The target is a CARD domain-containing protein from Clupeocephala, possibly a single domain of it.

Target sequence: MNKMESSEDSAQFVDKYMPQLIQRVTMVMPIADELLAEDMIHEEMYSNISAARTNQSKMRELFKALHSGGNKVKSTFLSTLRENEPNLVQDLVIALTKSPLYVIVFINYIFFFSHL

Starting binder sequence: SMEDELYAAADRLRQALENTDSYEEILAVLRKLNQVAFLAGMTGEHAQRVYRIVFPSQENVEKIRRVVARLAKEA

A model of the two together, with the target as the first chain:
Amino acid sequence: MNKMESSEDSAQFVDKYMPQLIQRVTMVMPIADELLAEDMIHEEMYSNISAARTNQSKMRELFKALHSGGNKVKSTFLSTLRENEPNLVQDLVIALTKSPLYVIVFINYIFFFSHL
Amino acid sequence: SMEDELYAAADRLRQALENTDSYEEILAVLRKLNQVAFLAGMTGEHAQRVYRIVFPSQENVEKIRRVVARLAKEA
């Protein structure tokens, strides 16, 4: 069974870092534009994001769409975020991969799939 | 390509495992591989190849197990 492990990992990443993403993302509308173009969010959701006055409130509206859309939408969001905010993504991934628990999970993942 | 970067990072971990017993050096390279794997969206097929690159011998397996065990104690 080939699950999209990167999609689930992306969703967990987005959920884990939601507070920092809300506070730090500035290129919200370019990200929303790409999500709309990819049919990852609906016109109504896009309109709500556009209408919000601050980056923070735009991101809060965007997170409603991410939670509604699930793993695929969160994965697309992360890809788009990486394109628009590469230093932010790099900082967060570095922080994630320094965690002892995440490193242990990673090596167990390598060993698990090597036996299949 | 991201796949090329992933396999290059895996080869660097193999080299570290073969060339040093330093916990800190091996852990740093392992963390870098983890970063690249996350950004590349590594799948099970990629993980299988990463395993074959990093662990051509039981010696490398034993070294990584010791690094992971020490890391787990410090967590």

All structures here were computed, and each gain or loss in binding reflects a model's assessment of the interface, not a measurement.

## Variant 1

With I64M+R65K swapped in, the design was predicted to bind far more weakly than the starting baseline. Binder I64, on helix 4, had rested against target I107 and F111, while binder R65 had no steady partner. The variant could not be placed reliably on the target, leaving it unclear which change did the damage.

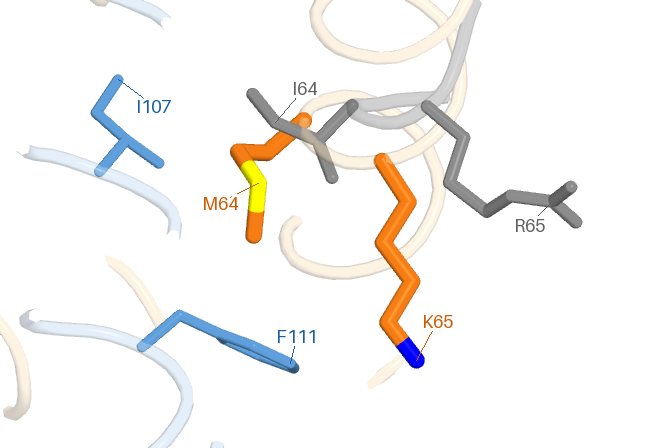
I64M+R65K near target I107 and F111, with old side chains gray, new ones orange and target residues blue. The close-ups each come from a single predicted structure, whose polar contacts are dashed; only those that persist from model to model count as bonds in the text.

## Variant 2

Given Q35W+V50N, the variant was expected to fall far short of the baseline in binding, and no convincing complex emerged. Binder Q35 had touched target T97, and binder V50 had met target I110. Tryptophan's bulk or a polar amide beside that isoleucine could each have been responsible.

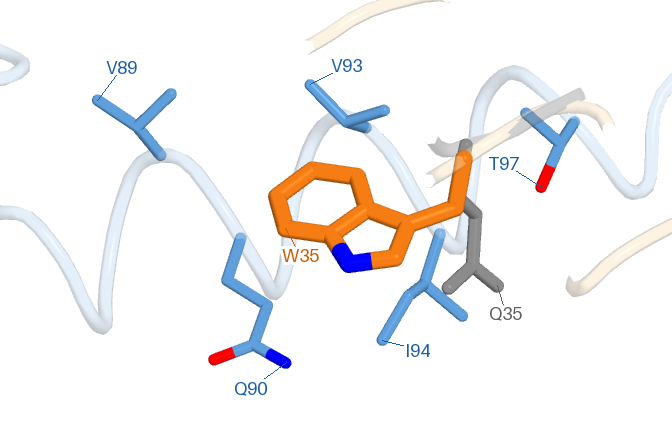
Q35W beside target V93, I94 and T97.

## Variant 3

As for A47K+L71I, predicted binding was much looser, with no dependable placement. Binder A47 had sat against target Y109, and binder L71 against target P100 and V103. A long, charged lysine may not have fitted where alanine did, though neither change was tested alone.

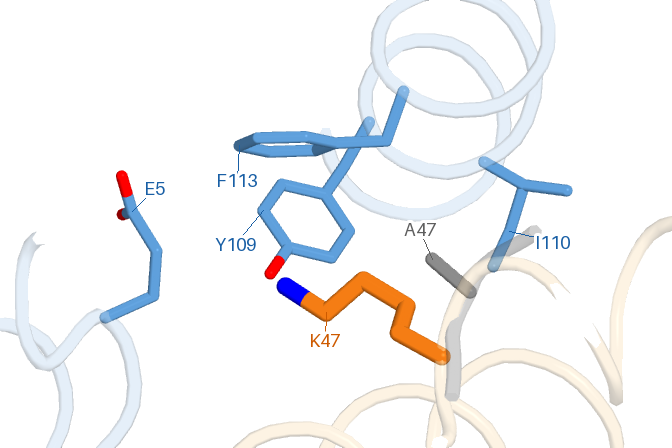
A47K overlaid on the baseline's pose, near target Y109, I110 and F113.

## Variant 4

Swapping in Q35R+Q48K gave a stronger predicted binder, which became the baseline. Binder R35 kept the contact with target T97 and reached V93 and I94 too. Binder K48 lay against target F113, giving up glutamine's hydrogen bond to that residue's backbone. Elsewhere, binder R31 gained a hydrogen bond to the target's T97 backbone, while binder L39 left target V93. Either change could have supplied the gain.

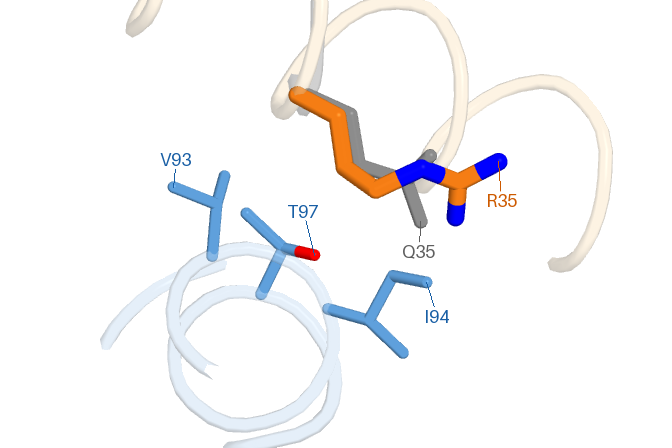
Q35R with target V93, I94 and T97.

## Variant 5

With R31F+R35K, binding was expected to drop far below the baseline, and the model found no trustworthy arrangement. Binder R31 had hydrogen-bonded to the target backbone at T97 and K98, which a phenyl ring cannot do. That was a plausible cause, although lysine at binder position 35 might also have disturbed the packing there.

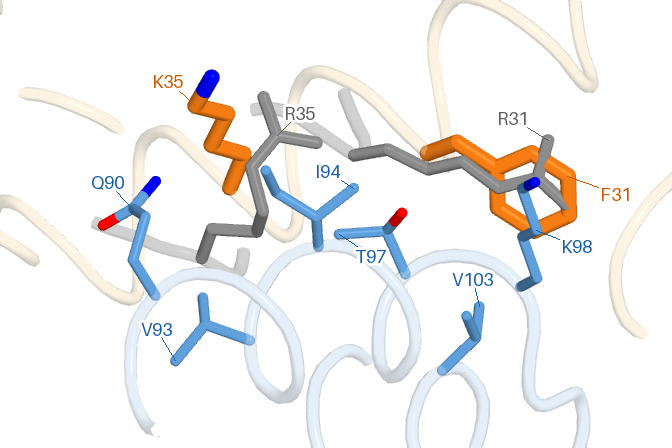
R31F+R35K around target V93, I94, T97 and K98.

## Variant 6

For V61I, modelled binding was tighter, and the change was carried forward. The binder's valine had only grazed target F111, whereas isoleucine settled against it. The extra carbon probably helped close a small gap beside the aromatic ring.

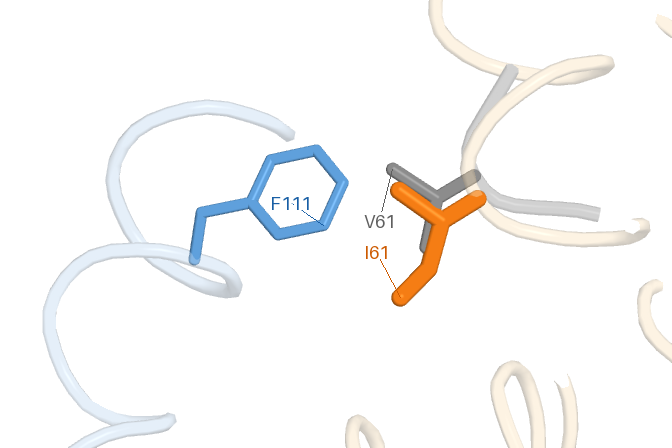
V61I next to target F111.

## Variant 7

Putting in Y51F+I61M left predicted binding about the same, so the baseline stood. Binder F51 kept tyrosine's contacts with target I110, F111 and S114 and added F113, while binder M61 still reached target F111. The tyrosine hydroxyl thus seemed dispensable on this largely hydrophobic surface.

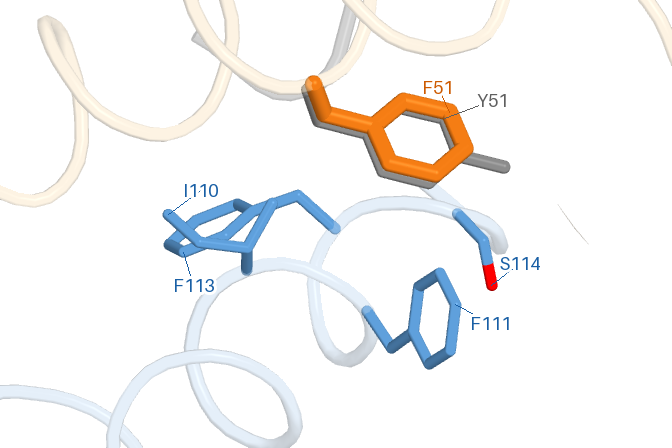
Y51F among target I110, F111, F113 and S114.

## Variant 8

Given L33Q+K48F, the variant was expected to bind far less well than the baseline, and its position on the target was uncertain. Binder L33 had met target F106, and binder K48 target F113. A polar glutamine against the F106 ring was a likely liability, but the new phenylalanine could not be cleared of blame.

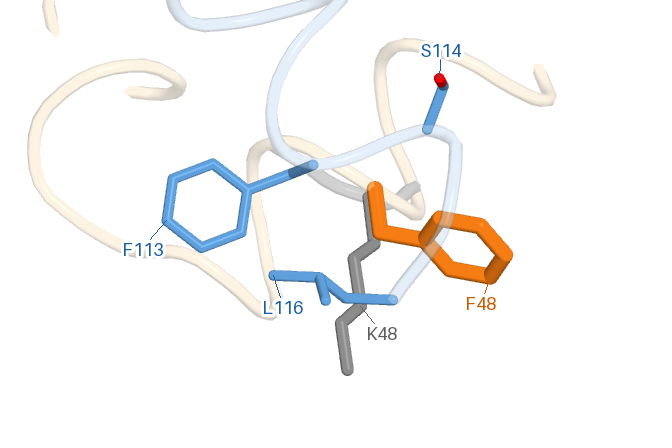
K48F superimposed on the baseline's pose, near target F113, S114 and L116.

## Variant 9

In the case of N34A+R35Q, predicted binding tightened, and the pair entered the baseline. Binder A34 kept target T97 and F106 but let go of Y102. The restored binder Q35 held arginine's contacts with target V93, I94 and T97 and hydrogen-bonded to T97, which it had not done originally. Perhaps a smaller neighbour let it settle differently, though the two effects were not separated.

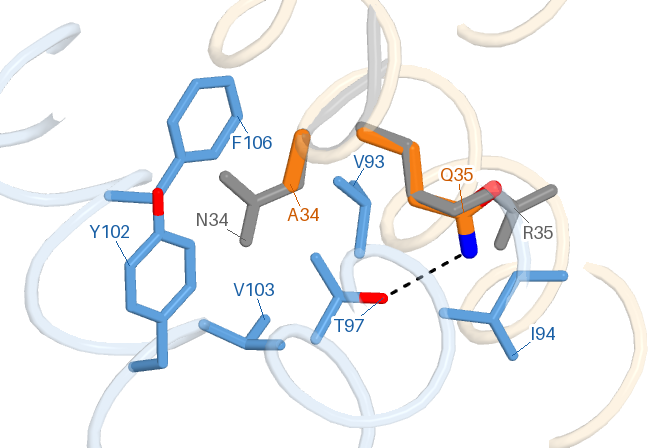
N34A+R35Q facing target V93, I94, T97, Y102 and F106.

## Variant 10

Swapping in R31L+A72V produced a weaker predicted binder. Binder L31 touched target V103 but lost arginine's hydrogen bonds to the target backbone at T97 and K98. Binder V72 made fuller contact with target I104, while binder I61 slipped off target F111. The new hydrophobic contacts apparently did not make up for these losses.

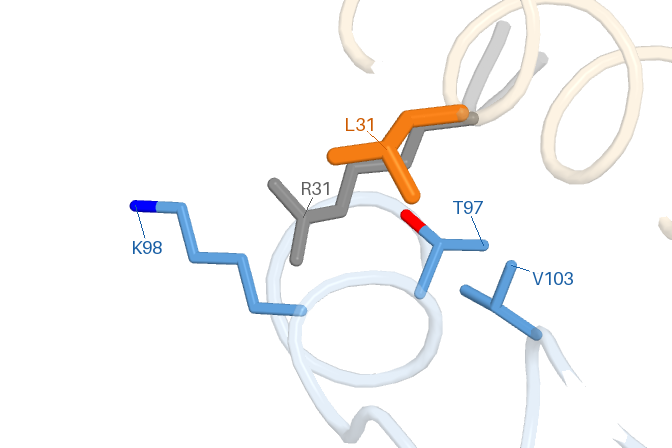
R31L near target T97, K98 and V103.

## Variant 11

With G41Y+K48E, the variant was expected to trail the baseline in binding by a wide margin. In the binder's loop, G41 had only brushed target N2 and S6. Tyrosine spread across target M4, E5, S6, D9 and Y109, hydrogen-bonding to E5 and S6, and the binder shifted on the target. Binder E48 still met target F113. The shift or the charge reversal may have outweighed the added contacts.

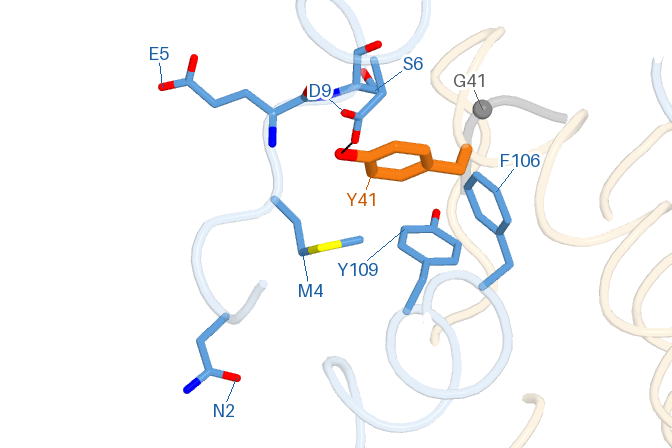
G41Y with target M4, E5, S6, D9 and Y109.

## Variant 12

As for A34I+K48T, modelled binding was looser. Binder I34 added target Y102 and V103, but hydrogen bonds from binder R31 to target K98 and from binder Q35 to target T97 disappeared. Binder T48 scarcely reached target F113. Crowding by the branched isoleucine, threonine's shorter reach, or both could explain the decline.

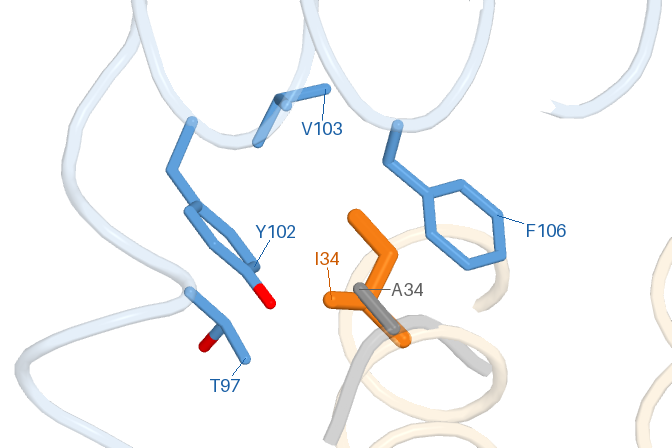
A34I amid target T97, Y102, V103 and F106.

## Variant 13

Introducing T43S+L71Q left predicted binding roughly level, and neither change was kept. Binder S43 lost threonine's contact with target E5, and binder Q71 retained target P100 but not V103 or I104. Contacts rearranged elsewhere, with binder L27 picking up target V103 and binder V68 target I104, which may have compensated.

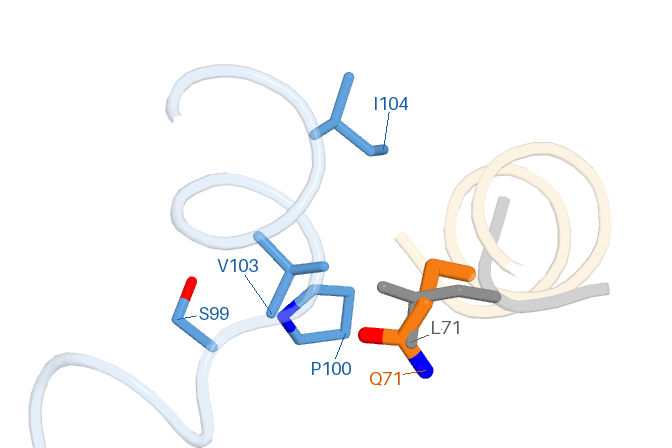
L71Q beside target P100, V103 and I104.

## Variant 14

Given F38E alone, binding was expected to fall far short of the baseline. The binder's phenylalanine had nestled among target D9, F13, L78, V93 and L96. Glutamate kept only V93 of these and hydrogen-bonded to target Y102. A carboxylate was presumably a poor substitute for a ring in this mostly hydrophobic pocket.

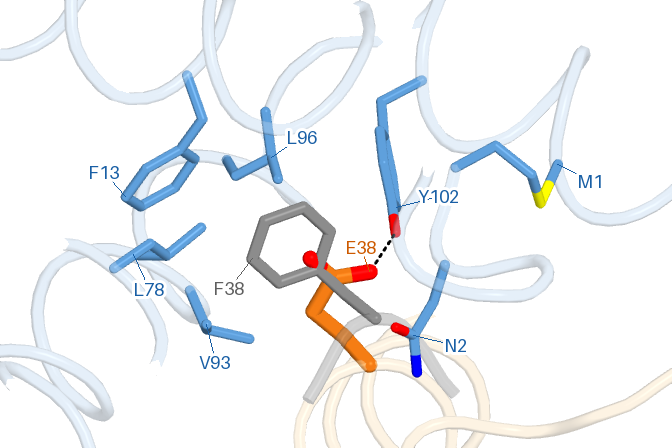
F38E with target F13, L78, V93, L96 and Y102.

## Variant 15

For L71N, predicted binding was much like that of the baseline, which stayed in place. Like glutamine, asparagine held on to target P100 only, while binder V68 took up target V103 and I104. Leucine therefore appeared unnecessary at this spot near the end of helix 4.

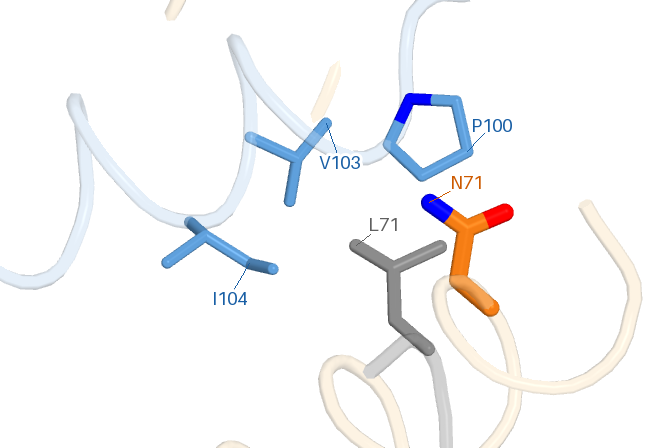
L71N near target P100, V103 and I104.

## Variant 16

With E74L swapped in, the design was predicted to bind about as well as the baseline and was not adopted. Binder E74 had lacked a consistent partner, whereas leucine reached target P100. This peripheral contact seemed to add little.

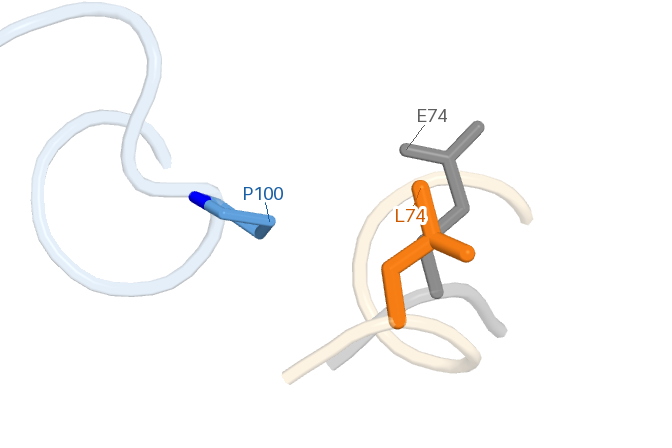
E74L alongside target P100.

## Variant 17

Given L30N+L71D, expected binding fell far below the baseline, with no credible bound arrangement. Binder L30 had lain against target V103 and F106, and binder L71 against target P100, V103 and I104. Since position 71 had accepted neutral amides, suspicion fell on the new charge there, the polar group at 30, or their combination.

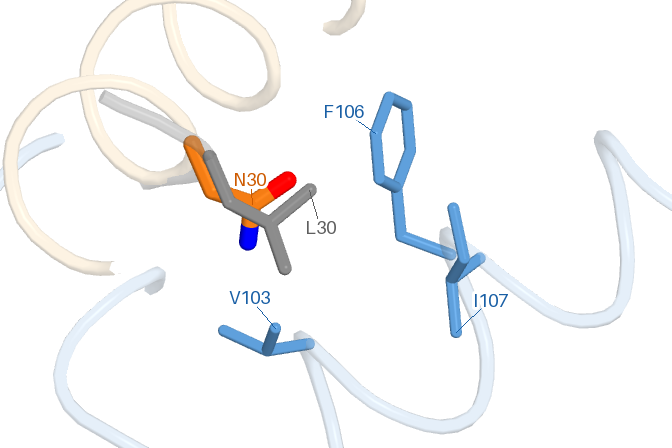
L30N laid onto the baseline's pose, near target V103, F106 and I107.

## Variant 18

In the case of F38M+A40I, modelled binding loosened. Binder M38 kept target F13 and V93 but lost D9, L78 and L96. Binder position 40 hardly touched the target before or after, and binder M2 left target R82. The likeliest reading was that methionine filled the pocket less fully than the ring, though A40I may have contributed.

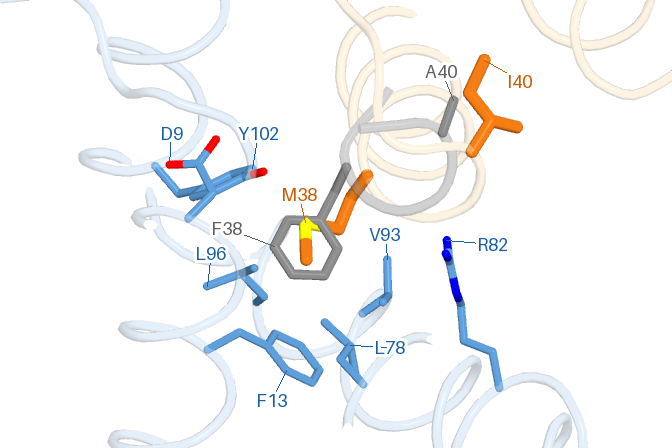
F38M+A40I around target F13, L78, R82, V93 and L96.

## Variant 19

Swapping in L30A+I64M left predicted binding about unchanged, and the baseline was retained. Binder A30 lost target V103 and only skimmed F106 and I107, while binder M64 kept target I107 and F111. Position 30 thus seemed able to lose bulk. Tolerance of I64M also cast suspicion on R65K in variant 1, though the surrounding sequence differed and the contacts offered no explanation.

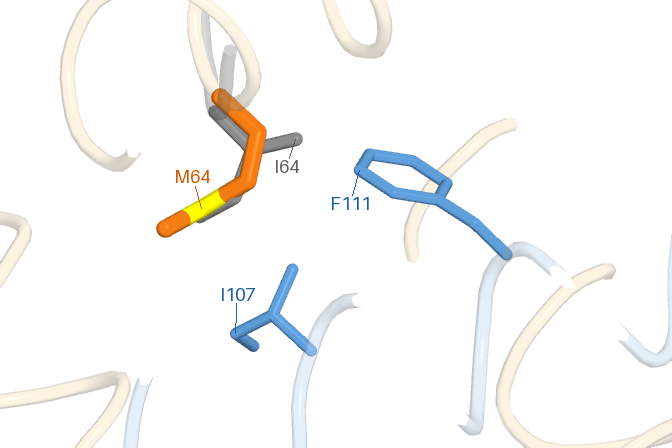
I64M against target I107 and F111.

## The final design

The best design was variant 9, carrying N34A+Q48K+V61I, with position 35 back at glutamine. It was predicted to bind far better than the start, with a confidently modelled interface.

Final sequence: SMEDELYAAADRLRQALENTDSYEEILAVLRKLAQVAFLAGMTGEHAKRVYRIVFPSQENIEKIRRVVARLAKEA

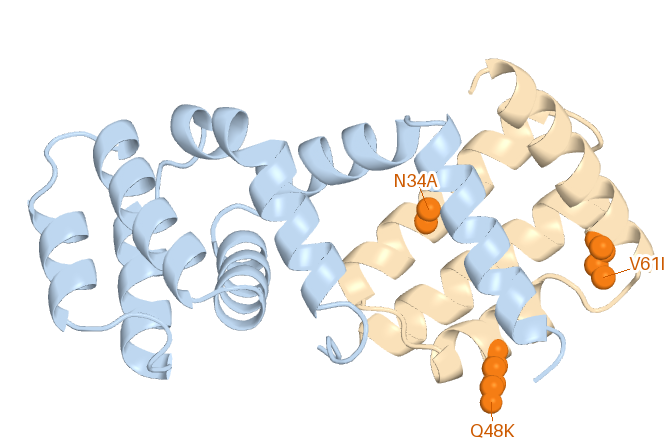
The final complex, with the target pale blue, the binder pale orange and the side chains of N34A+Q48K+V61I as orange spheres.

## What the target wants

The predictions favored a broad hydrophobic face against the target helix bearing V103, F106, I107, I110 and F111. Binder L30, L33, A37, M42, V50, Y51, F55 and I64 supplied much of it, and isoleucine at binder position 61 did better than valine beside target F111. The clearest requirement was at binder position 38, where phenylalanine best suited the pocket formed by target F13, L78, V93 and L96.

Around target T97 and K98, the favored binder combined hydrogen-bonding side chains, R31 and Q35, with a small A34. It also placed lysine at 48 against target F113. These preferences came from paired changes and were correspondingly less certain. Binder positions 43, 71 and 74 were more forgiving, and 51 accepted either aromatic residue tried.

The predictions argued most directly against a negative charge at binder position 38. More tentatively, they disfavored polar groups at binder positions 30, 33 and 50, a charge at 47 or 71, bulk at 34 or 41, and replacing R31 or R65. Extra contacts alone were no assurance of better predicted binding, particularly when existing hydrogen bonds were lost along the way.